# Mutating a nanobody against a Bacteroidales Arm DNA-binding domain-containing protein

Target sequence, possibly one domain of this Arm DNA-binding domain-containing protein: MSTTVNVVCYKSKVLKNNESPLMIRVCKDWKMKYQSLGISILPKYWDFKANKPTSKCPNKEYTERLIAEKVKVYTDKVIGFKSQEKNLQQLL

Starting nanobody sequence: QVQLVESGGGLVQAGGSLRLSCAASGFTVSDYDMAWYRQAPGKEREWVAAIYFDTGETKYADSVKGRFTISRDNAKNTVYLQMNSLKPEDTAVYYCYVYDGGDYWGQGTQVTVSA

Co-folded model of the target and the binder:
């Protein structure tokens, strides 16, 4: 059983503030799932190879912490560690 | 309108090869992750391969690694699945997939591998 989780910037989507949405991409057991993180960023401040903010991103550390927090909430709810997986499914 | 149209399926003997095509419209294939899934009779639909828009990295299910190759041709707005060394267990309907605010699937193309 293999699960991969990535944060990606969908640069083809441009929101009203010219930013692009950050999405969580999950591939688990025959299925790919996508969820918005509710965060956006200017594509020029996103490193598409490393999938994290660039060194020139304003408020980079805050943005990285916010991303990590949202990923943790998502993974705790929907992907879960072994001991929590059943409870996360009920929350969905 | 997001639309995906698969083609290239057919009947082939074990050990043979096929190339599937997924012609996309309503979006540019290089801007989105693209994937192939398959569904054999009586089984759940399973992921086969993906190509990530951001890195170009390709990913494969263990059952097809080394035999299948996903690729894209941006000029034709088309995604391909090259299937080599085909086995009877590869028999399935193959579906192209994209996520763009929702799940989008093609109609599927049948691949049948005879012993």
């Amino acid at each position: 059983m293999s699960t991969t989780v990535n944060v990606v910037c969908y640069k083809s989507k441009v929101l009203k503030n010219n930013e692009s949405p950050l999405m969580i991409r999950v591939c688990k057991d025959w299925k790919m799932k996508y969820q918005s993180l509710g965060i956006s960023i200017l594509p020029k401040y996103w490193d598409f190879k490393a999938n994290k903010p660039t060194s020139k991103c304003p408020n980079k550390e805050y943005t990285e912490r916010l991303i990590a927090e949202k990923v943790k909430v998502y993974t705790d709810k929907v992907i879960g560690f072994k001991s929590q997986e059943k409870n996360l499914q009920q929350l969905l | 309108q997001v639309q995906l149209v698969e083609s290239g399926g057919g009947l082939v003997q074990a050990g043979g090869s096929l190339r599937l095509s997924c012609a996309a419209s309503g979006f540019t294939v290089s801007d989105y992750d693209m994937a192939w899934y398959r569904q054999a009779p009586g089984k759940e639909r399973e992921w086969v391969a993906a190509i990530y828009f951001d890195t170009g990295e390709t990913k494969y299910a263990d059952s097809v690694k080394g035999r299948f190759t996903i690729s894209r041709d941006n000029a034709k707005n088309t995604v391909y699945l090259q299937m080599n060394s085909l086995k009877p267990e590869d028999t399935a309907v193959y579906y192209c997939y994209v996520y763009d605010g929702g799940d989008y699937w093609g109609q599927g193309t049948q691949v049948t591998v005879s012993a």

The site lay across the target's β-strands and adjoining loops. The strands presented aromatic and hydrophobic side chains, including Tyr10, Met23, Met32 and Tyr34, along with the positively charged Arg25. The loops contributed Ser12, Lys13, Trp30 and Asn51, among others.

The starting nanobody engaged this surface with all three complementarity-determining regions (CDRs) and part of its framework. Its Asp33, for example, formed a salt bridge with target Arg25, and its Trp47 rested on target Cys27, Trp30 and Met32. Numbering is sequential along each chain and follows no antibody scheme.

All structures and outcomes here came from computed predictions, not measurements. Each step was compared with the baseline, meaning the best design up to that point.

## Step 1: Histidine in place of Tyr32, serine in place of Tyr99, glycine in place of Asp100

In the nanobody, Tyr32 of CDR1 touched target Tyr10. In CDR3, Tyr99 lay against target Met23 and Tyr34, and Asp100 formed a salt bridge with target Lys13. Predicted affinity fell with these mutations, so the starting design remained the baseline.

The variant could not be placed reliably on the target. Losing both aromatic packing and a charge pair may have been responsible, although the individual effects could not be separated.

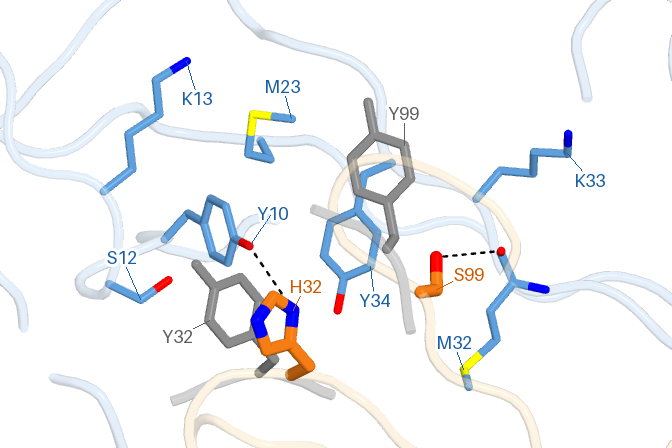
Serine in place of Tyr99 and histidine in place of Tyr32 near target Tyr10, Met23 and Tyr34, with old side chains gray, new ones orange and target residues blue. The close-ups each come from a single predicted structure, whose polar contacts are dashed; the text goes by what most predictions agree on, which may be fewer bonds.

## Step 2: Tyrosine in place of Asp54

Asp54 in CDR2 paired with the charge of target Arg25 and hydrogen-bonded to target Asn51. Tyrosine here was predicted to impair binding and was dropped.

No dependable binding geometry emerged. A bulky, neutral ring cannot form a salt bridge, so the missing charge pair was a likely cause.

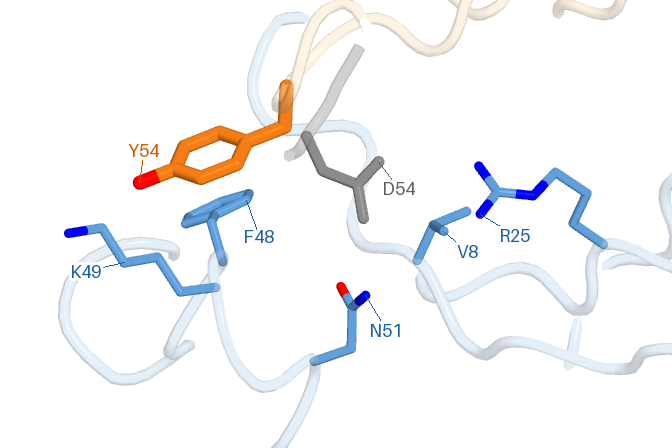
Tyrosine in place of Asp54, with target Arg25, Phe48 and Asn51.

## Step 3: Glutamate in place of Asp31, leucine in place of Tyr32, aspartate in place of Tyr97

The nanobody's Asp31, Tyr32 and Tyr97 contacted target Ser12, Tyr10 and Tyr34, respectively. The modelled interaction got much weaker, and the baseline stood.

The complex was too uncertain to show new contacts. One plausible cost was putting a carboxylate, which is hard to strip of water, where a ring had met target Tyr34.

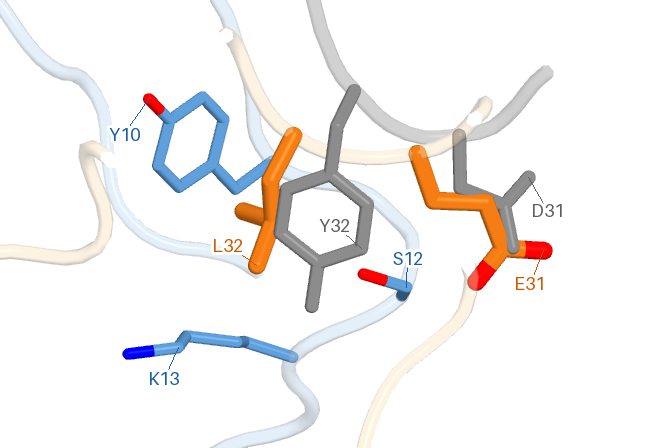
Glutamate in place of Asp31 and leucine in place of Tyr32, beside target Tyr10, Ser12 and Lys13.

## Step 4: Arginine in place of Tyr32, lysine in place of Asp54, methionine in place of Tyr99

This step altered the rings that met target Tyr10, Met23 and Tyr34, and reversed the charge facing target Arg25. Predicted affinity stayed about level, and the mutations were not adopted.

The nanobody took up a different pose. Its Met99 lay against target Arg25, its Lys54 had no stable partner, and its Arg32 sat near the like charge of target Lys49. Because the pose had moved, the result said little about what the original arrangement would tolerate.

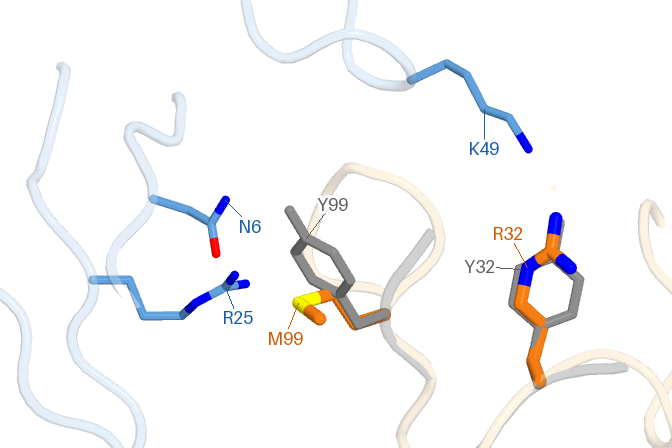
Methionine in place of Tyr99 and arginine in place of Tyr32 near target Asn6, Arg25 and Lys49, with the old binder overlaid on the new pose.

## Step 5: Isoleucine in place of Tyr99

Here only Tyr99, the CDR3 ring against target Met23 and Tyr34, was changed. Predicted affinity fell, and tyrosine stayed.

The prediction gave no trustworthy placement. Hydrophobicity alone was apparently insufficient, perhaps because branched isoleucine lacks the reach and flat face of a ring.

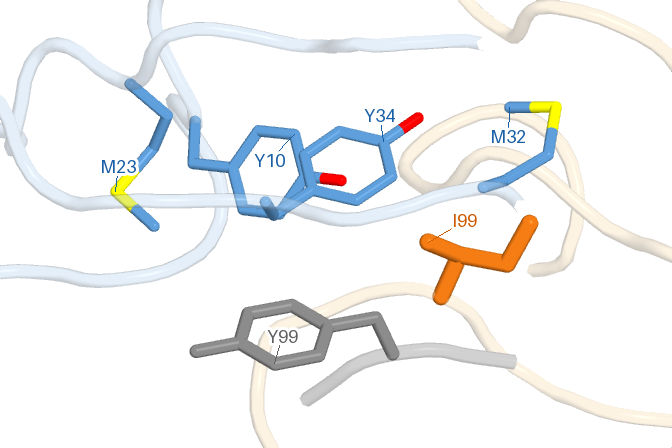
Isoleucine in place of Tyr99, with target Tyr10, Met23 and Tyr34.

## Step 6: Alanine in place of Tyr32, serine in place of Thr55 and of Tyr99

The nanobody's two tyrosines together covered target Tyr10, Met23 and Tyr34, whereas its Thr55 only grazed target Phe48 and Asn51. The combination weakened the modelled interaction and was set aside.

How this variant would sit was unresolved. It again lacked a ring at position 99, a reasonable suspect, though the other mutations may have contributed.

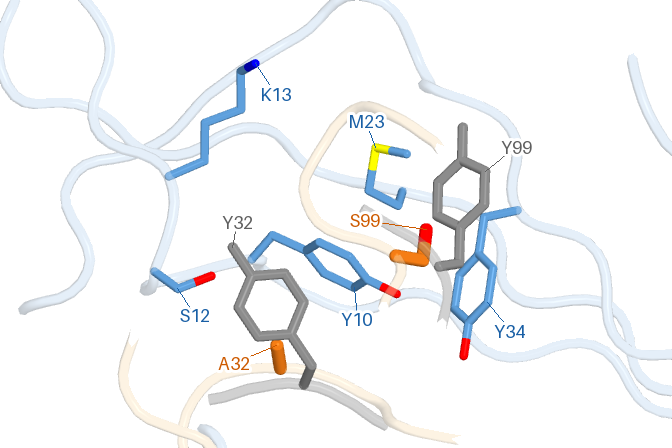
Serine in place of Tyr99 and alanine in place of Tyr32, near target Tyr10, Met23 and Tyr34.

## Step 7: Phenylalanine in place of Tyr99

This mutation removed just the hydroxyl from the ring touching target Met23 and Tyr34. Predicted affinity rose, and the Phe99 design became the baseline.

Phe99 kept those contacts, added packing with target Tyr10 and Gln35, and hydrogen-bonded through its backbone to that same Tyr10. The ring probably settled more comfortably into this largely nonpolar patch without a polar tip.

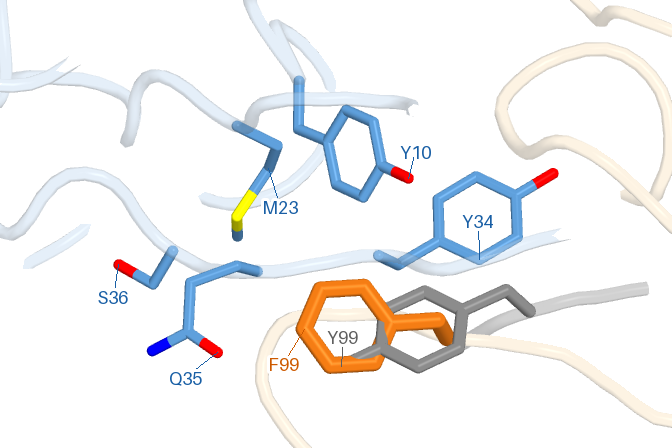
Phenylalanine in place of Tyr99, among target Tyr10, Met23, Tyr34 and Gln35.

## Step 8: Tryptophan in place of Phe99

The nanobody's Phe99, in contact with target Tyr10, Met23, Tyr34 and Gln35, was exchanged for a larger aromatic. This was predicted to impair binding, so phenylalanine was retained.

Trp99 still reached the first three, but lost the contact with target Gln35 and the backbone hydrogen bond. The double ring may have been too large to sit in the same way.

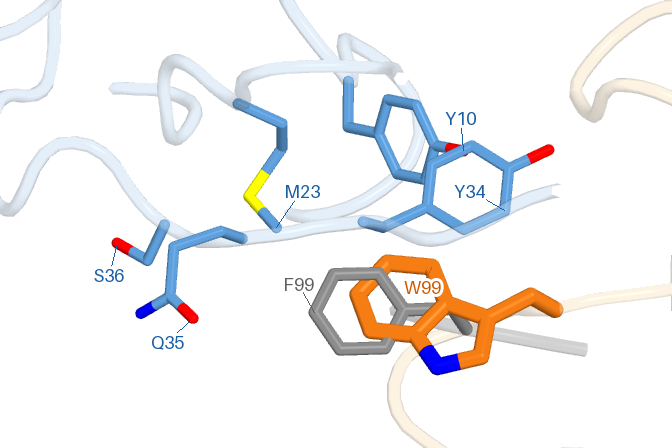
Tryptophan in place of Phe99, among target Tyr10, Met23, Tyr34 and Gln35.

## Step 9: Phenylalanine in place of Tyr32, glutamine in place of Tyr97, serine in place of Asp100

In the baseline, Tyr32 touched target Tyr10 and Ser12, Tyr97 leaned on target Tyr34, and Asp100 paired with target Lys13. Predicted affinity fell sharply, and none of the mutations was kept.

No convincing complex was obtained. The change at position 32 was chemically mild, which suggested, without proving, that the lost ring or lost charge mattered more.

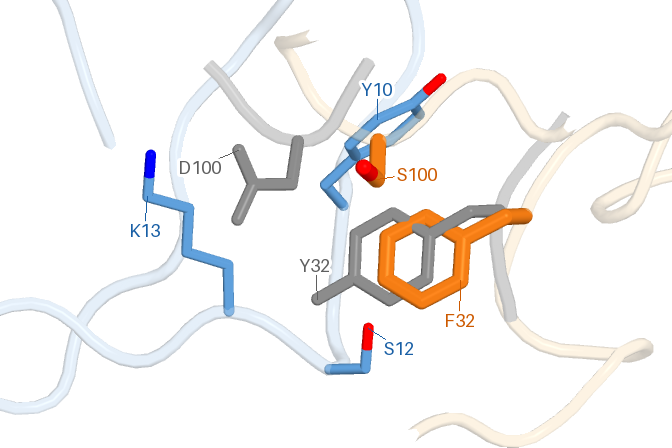
Phenylalanine in place of Tyr32 and serine in place of Asp100, with target Tyr10, Ser12 and Lys13.

## Step 10: Tyrosine in place of Asp31, proline in place of Tyr32, histidine in place of Tyr97

The nanobody's Asp31 hydrogen-bonded to target Ser12, its Tyr32 met target Tyr10 and Ser12, and its Tyr97 met target Tyr34. A far weaker modelled interaction resulted, leaving the baseline unchanged.

The variant's position was uncertain. Proline could have distorted CDR1, and histidine offered target Tyr34 a smaller, more polar ring.

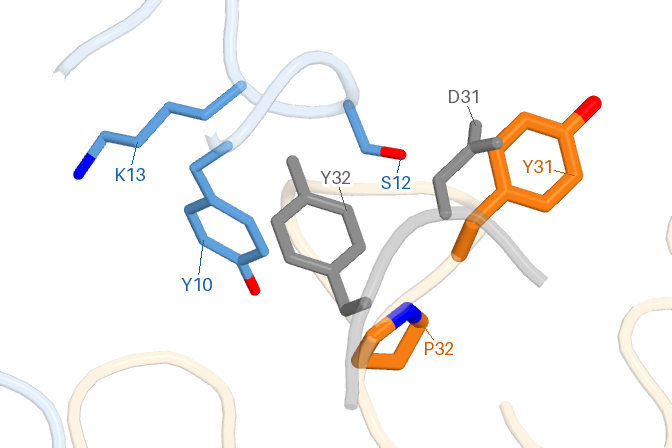
Proline in place of Tyr32 and tyrosine in place of Asp31, beside target Tyr10, Ser12 and Lys13.

## Step 11: Glutamate in place of Asp103

Asp103 in CDR3 had no consistent contact with the target. Lengthening it left predicted affinity essentially unchanged, and the baseline kept aspartate.

Glu103 found no partner either, consistent with a conservative change outside the contact surface.

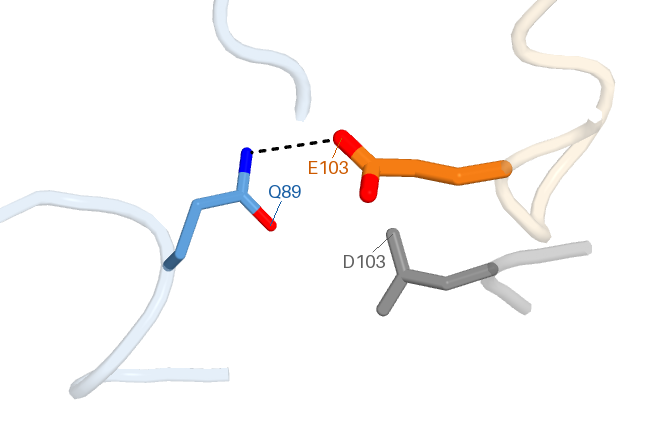
Glutamate in place of Asp103, with target Gln89.

## Step 12: Glycine in place of Tyr32, lysine in place of Phe53, serine in place of Gly101

The nanobody's Tyr32 contacted target Tyr10 and Ser12, its Phe53 covered target Val8 and Tyr10, and its Gly101 brushed target Met23. Together the mutations were predicted to impair binding severely and were discarded.

New contacts could not be assigned with confidence. Lysine may have suited position 53 poorly, since it brought a positive charge to a hydrophobic contact near target Arg25, but it was never tested alone.

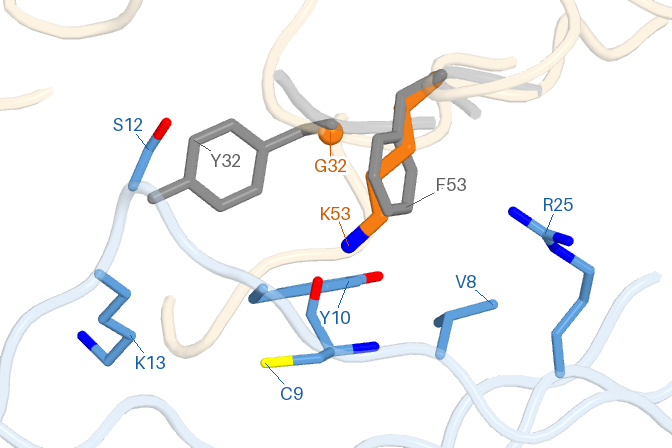
Lysine in place of Phe53 and glycine in place of Tyr32, overlaid on the earlier design's pose near target Val8, Tyr10 and Arg25.

## Step 13: Arginine in place of Tyr97

Tyr97, the CDR3 ring resting on target Tyr34, was now mutated by itself. The modelled interaction got weaker, so tyrosine remained.

Arg97 made no lasting target contact, and the nanobody's Phe99 lost touch with target Met23, although its Asp33 gained packing against target Arg25. Tyr97 may therefore have both supplied a contact and helped to position Phe99.

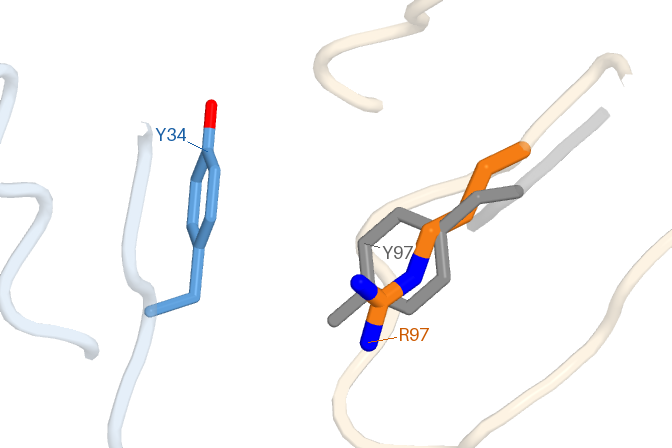
Arginine in place of Tyr97, with target Tyr34.

## Step 14: Alanine in place of Tyr32, serine in place of Ala50, glutamate in place of Asp103

The nanobody's Tyr32 lay against target Tyr10 and Ser12, its Ala50 touched target Met32, and its Asp103 had no regular partner. Predicted affinity rose greatly, and all three mutations joined Phe99 in the baseline.

The new side chains did little directly: Ala32 and Glu103 made no stable contact, and Ser50 only skimmed target Met32. However, the nanobody's Asp33 gained packing and a hydrogen bond with target Tyr10, while its Phe99 gave up the backbone bond to that residue. Its Asp31 traded earlier contacts with target Ser12 for a backbone hydrogen bond.

Removing the bulky ring may have let CDR1 settle differently around target Tyr10. Still, no single mutation could be credited: Glu103 had been neutral alone, Ser50 was never isolated, and Ala32 had also appeared in the weaker variant of step 6.

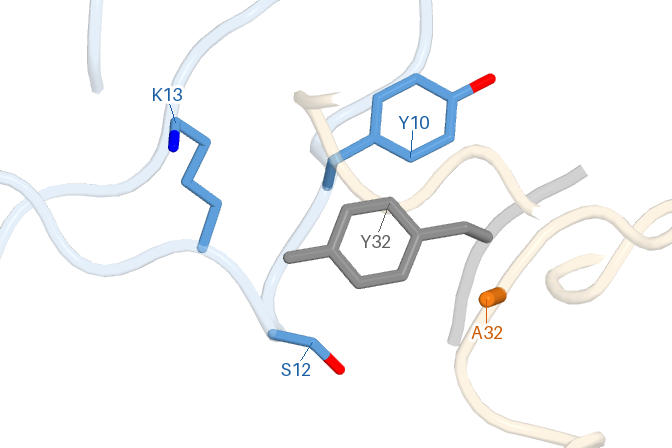
Alanine in place of Tyr32, beside target Tyr10, Ser12 and Lys13.

## Step 15: Aspartate in place of Gly56

Gly56 in CDR2 made no persistent target contact. With aspartate there, predicted affinity fell, and glycine was kept.

Asp56 was likewise unengaged. Elsewhere, the nanobody's Asp31 swapped its backbone bond to target Ser12 for a salt bridge with target Lys11, and its Asp33 and Trp47 lost packing with target Tyr34 and Lys31, respectively. Glycine may have allowed a loop shape that supported these distant contacts.

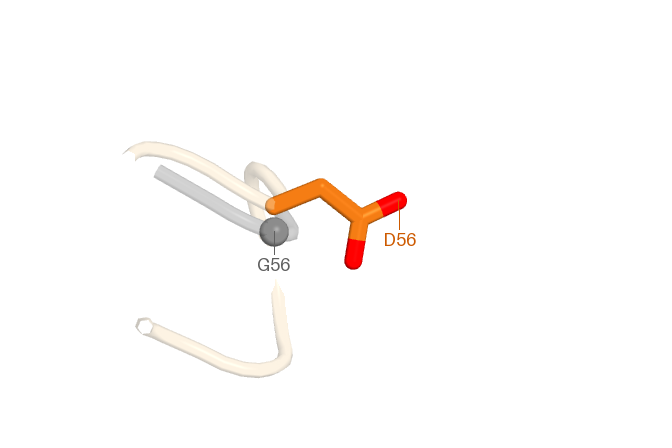
Aspartate in place of Gly56, with no target residue close enough to draw.

## Step 16: Serine in place of Thr55, aspartate in place of Gly56, threonine in place of Glu57

None of these CDR2 residues steadily touched the target in the baseline. Mutating them together was predicted to impair binding, and the baseline held.

The replacements made no firm contacts either. The nanobody's Asp31 gained a salt bridge with target Lys11, but its Phe53 lost contact with that lysine, and its Asp62 lost packing and a backbone hydrogen bond with target Asp29. An indirect effect through loop shape again seemed plausible.

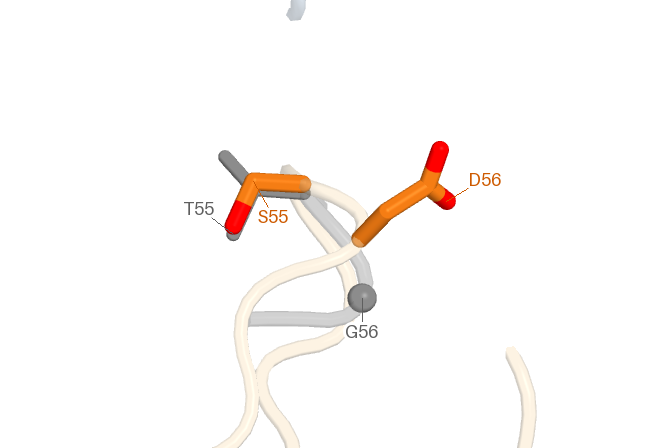
Serine in place of Thr55 and aspartate in place of Gly56, with no target residue in drawing range.

## Step 17: Serine in place of Thr55

This mutation removed a methyl group from the nanobody's Thr55, which had no stable target partner. The modelled interaction weakened, and threonine stayed.

Ser55 also lacked a partner. The nanobody's Trp47 lost packing with target Lys31 and Met32, its Asp31 switched from target Ser12 to Lys11, and its Asp33 gained packing with target Arg25. Local contacts did not explain these shifts, though threonine's branching may have steadied CDR2.

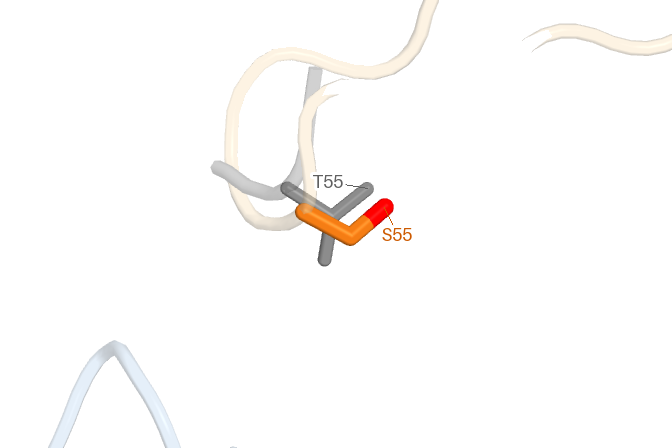
Serine in place of Thr55, with no target residue near enough to show.

## The resulting design

The best design came from step 14. It carried alanine in place of Tyr32, serine in place of Ala50, phenylalanine in place of Tyr99 and glutamate in place of Asp103. Its predicted binding was far stronger than the starting design's, though the interface was modelled with only moderate confidence.

Final nanobody sequence: QVQLVESGGGLVQAGGSLRLSCAASGFTVSDADMAWYRQAPGKEREWVASIYFDTGETKYADSVKGRFTISRDNAKNTVYLQMNSLKPEDTAVYYCYVFDGGEYWGQGTQVTVSA

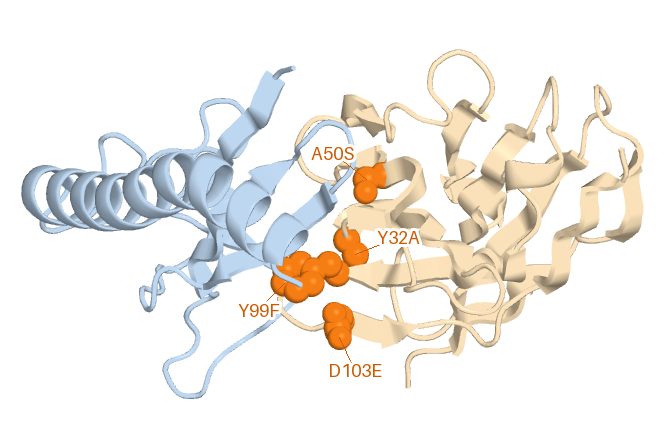
The whole final complex, with the target pale blue, the nanobody pale orange and the side chains that differ from the start as orange spheres.

## What the predictions favored against this target

The predictions favored aromatic CDR3 side chains on the patch formed by target Tyr10, Met23 and Tyr34. At nanobody position 99, phenylalanine outdid tyrosine and tryptophan, while isoleucine fell short of tyrosine. Every variant lacking Tyr97 had lower predicted affinity. Further packing came from the nanobody's Trp47, Tyr52 and Phe53, although none was mutated alone.

Acidic side chains suited target Arg25, which paired with the nanobody's Asp33 and Asp54. Position 32 needed no ring in the best design, but alanine there was favored only in the company of Ser50, Phe99 and Glu103.

The predictions argued against tyrosine at nanobody position 54, arginine at 97 and an oversized ring at 99. They also favored keeping Thr55 and Gly56 in CDR2, where even mutations without direct target contacts weakened the modelled interaction.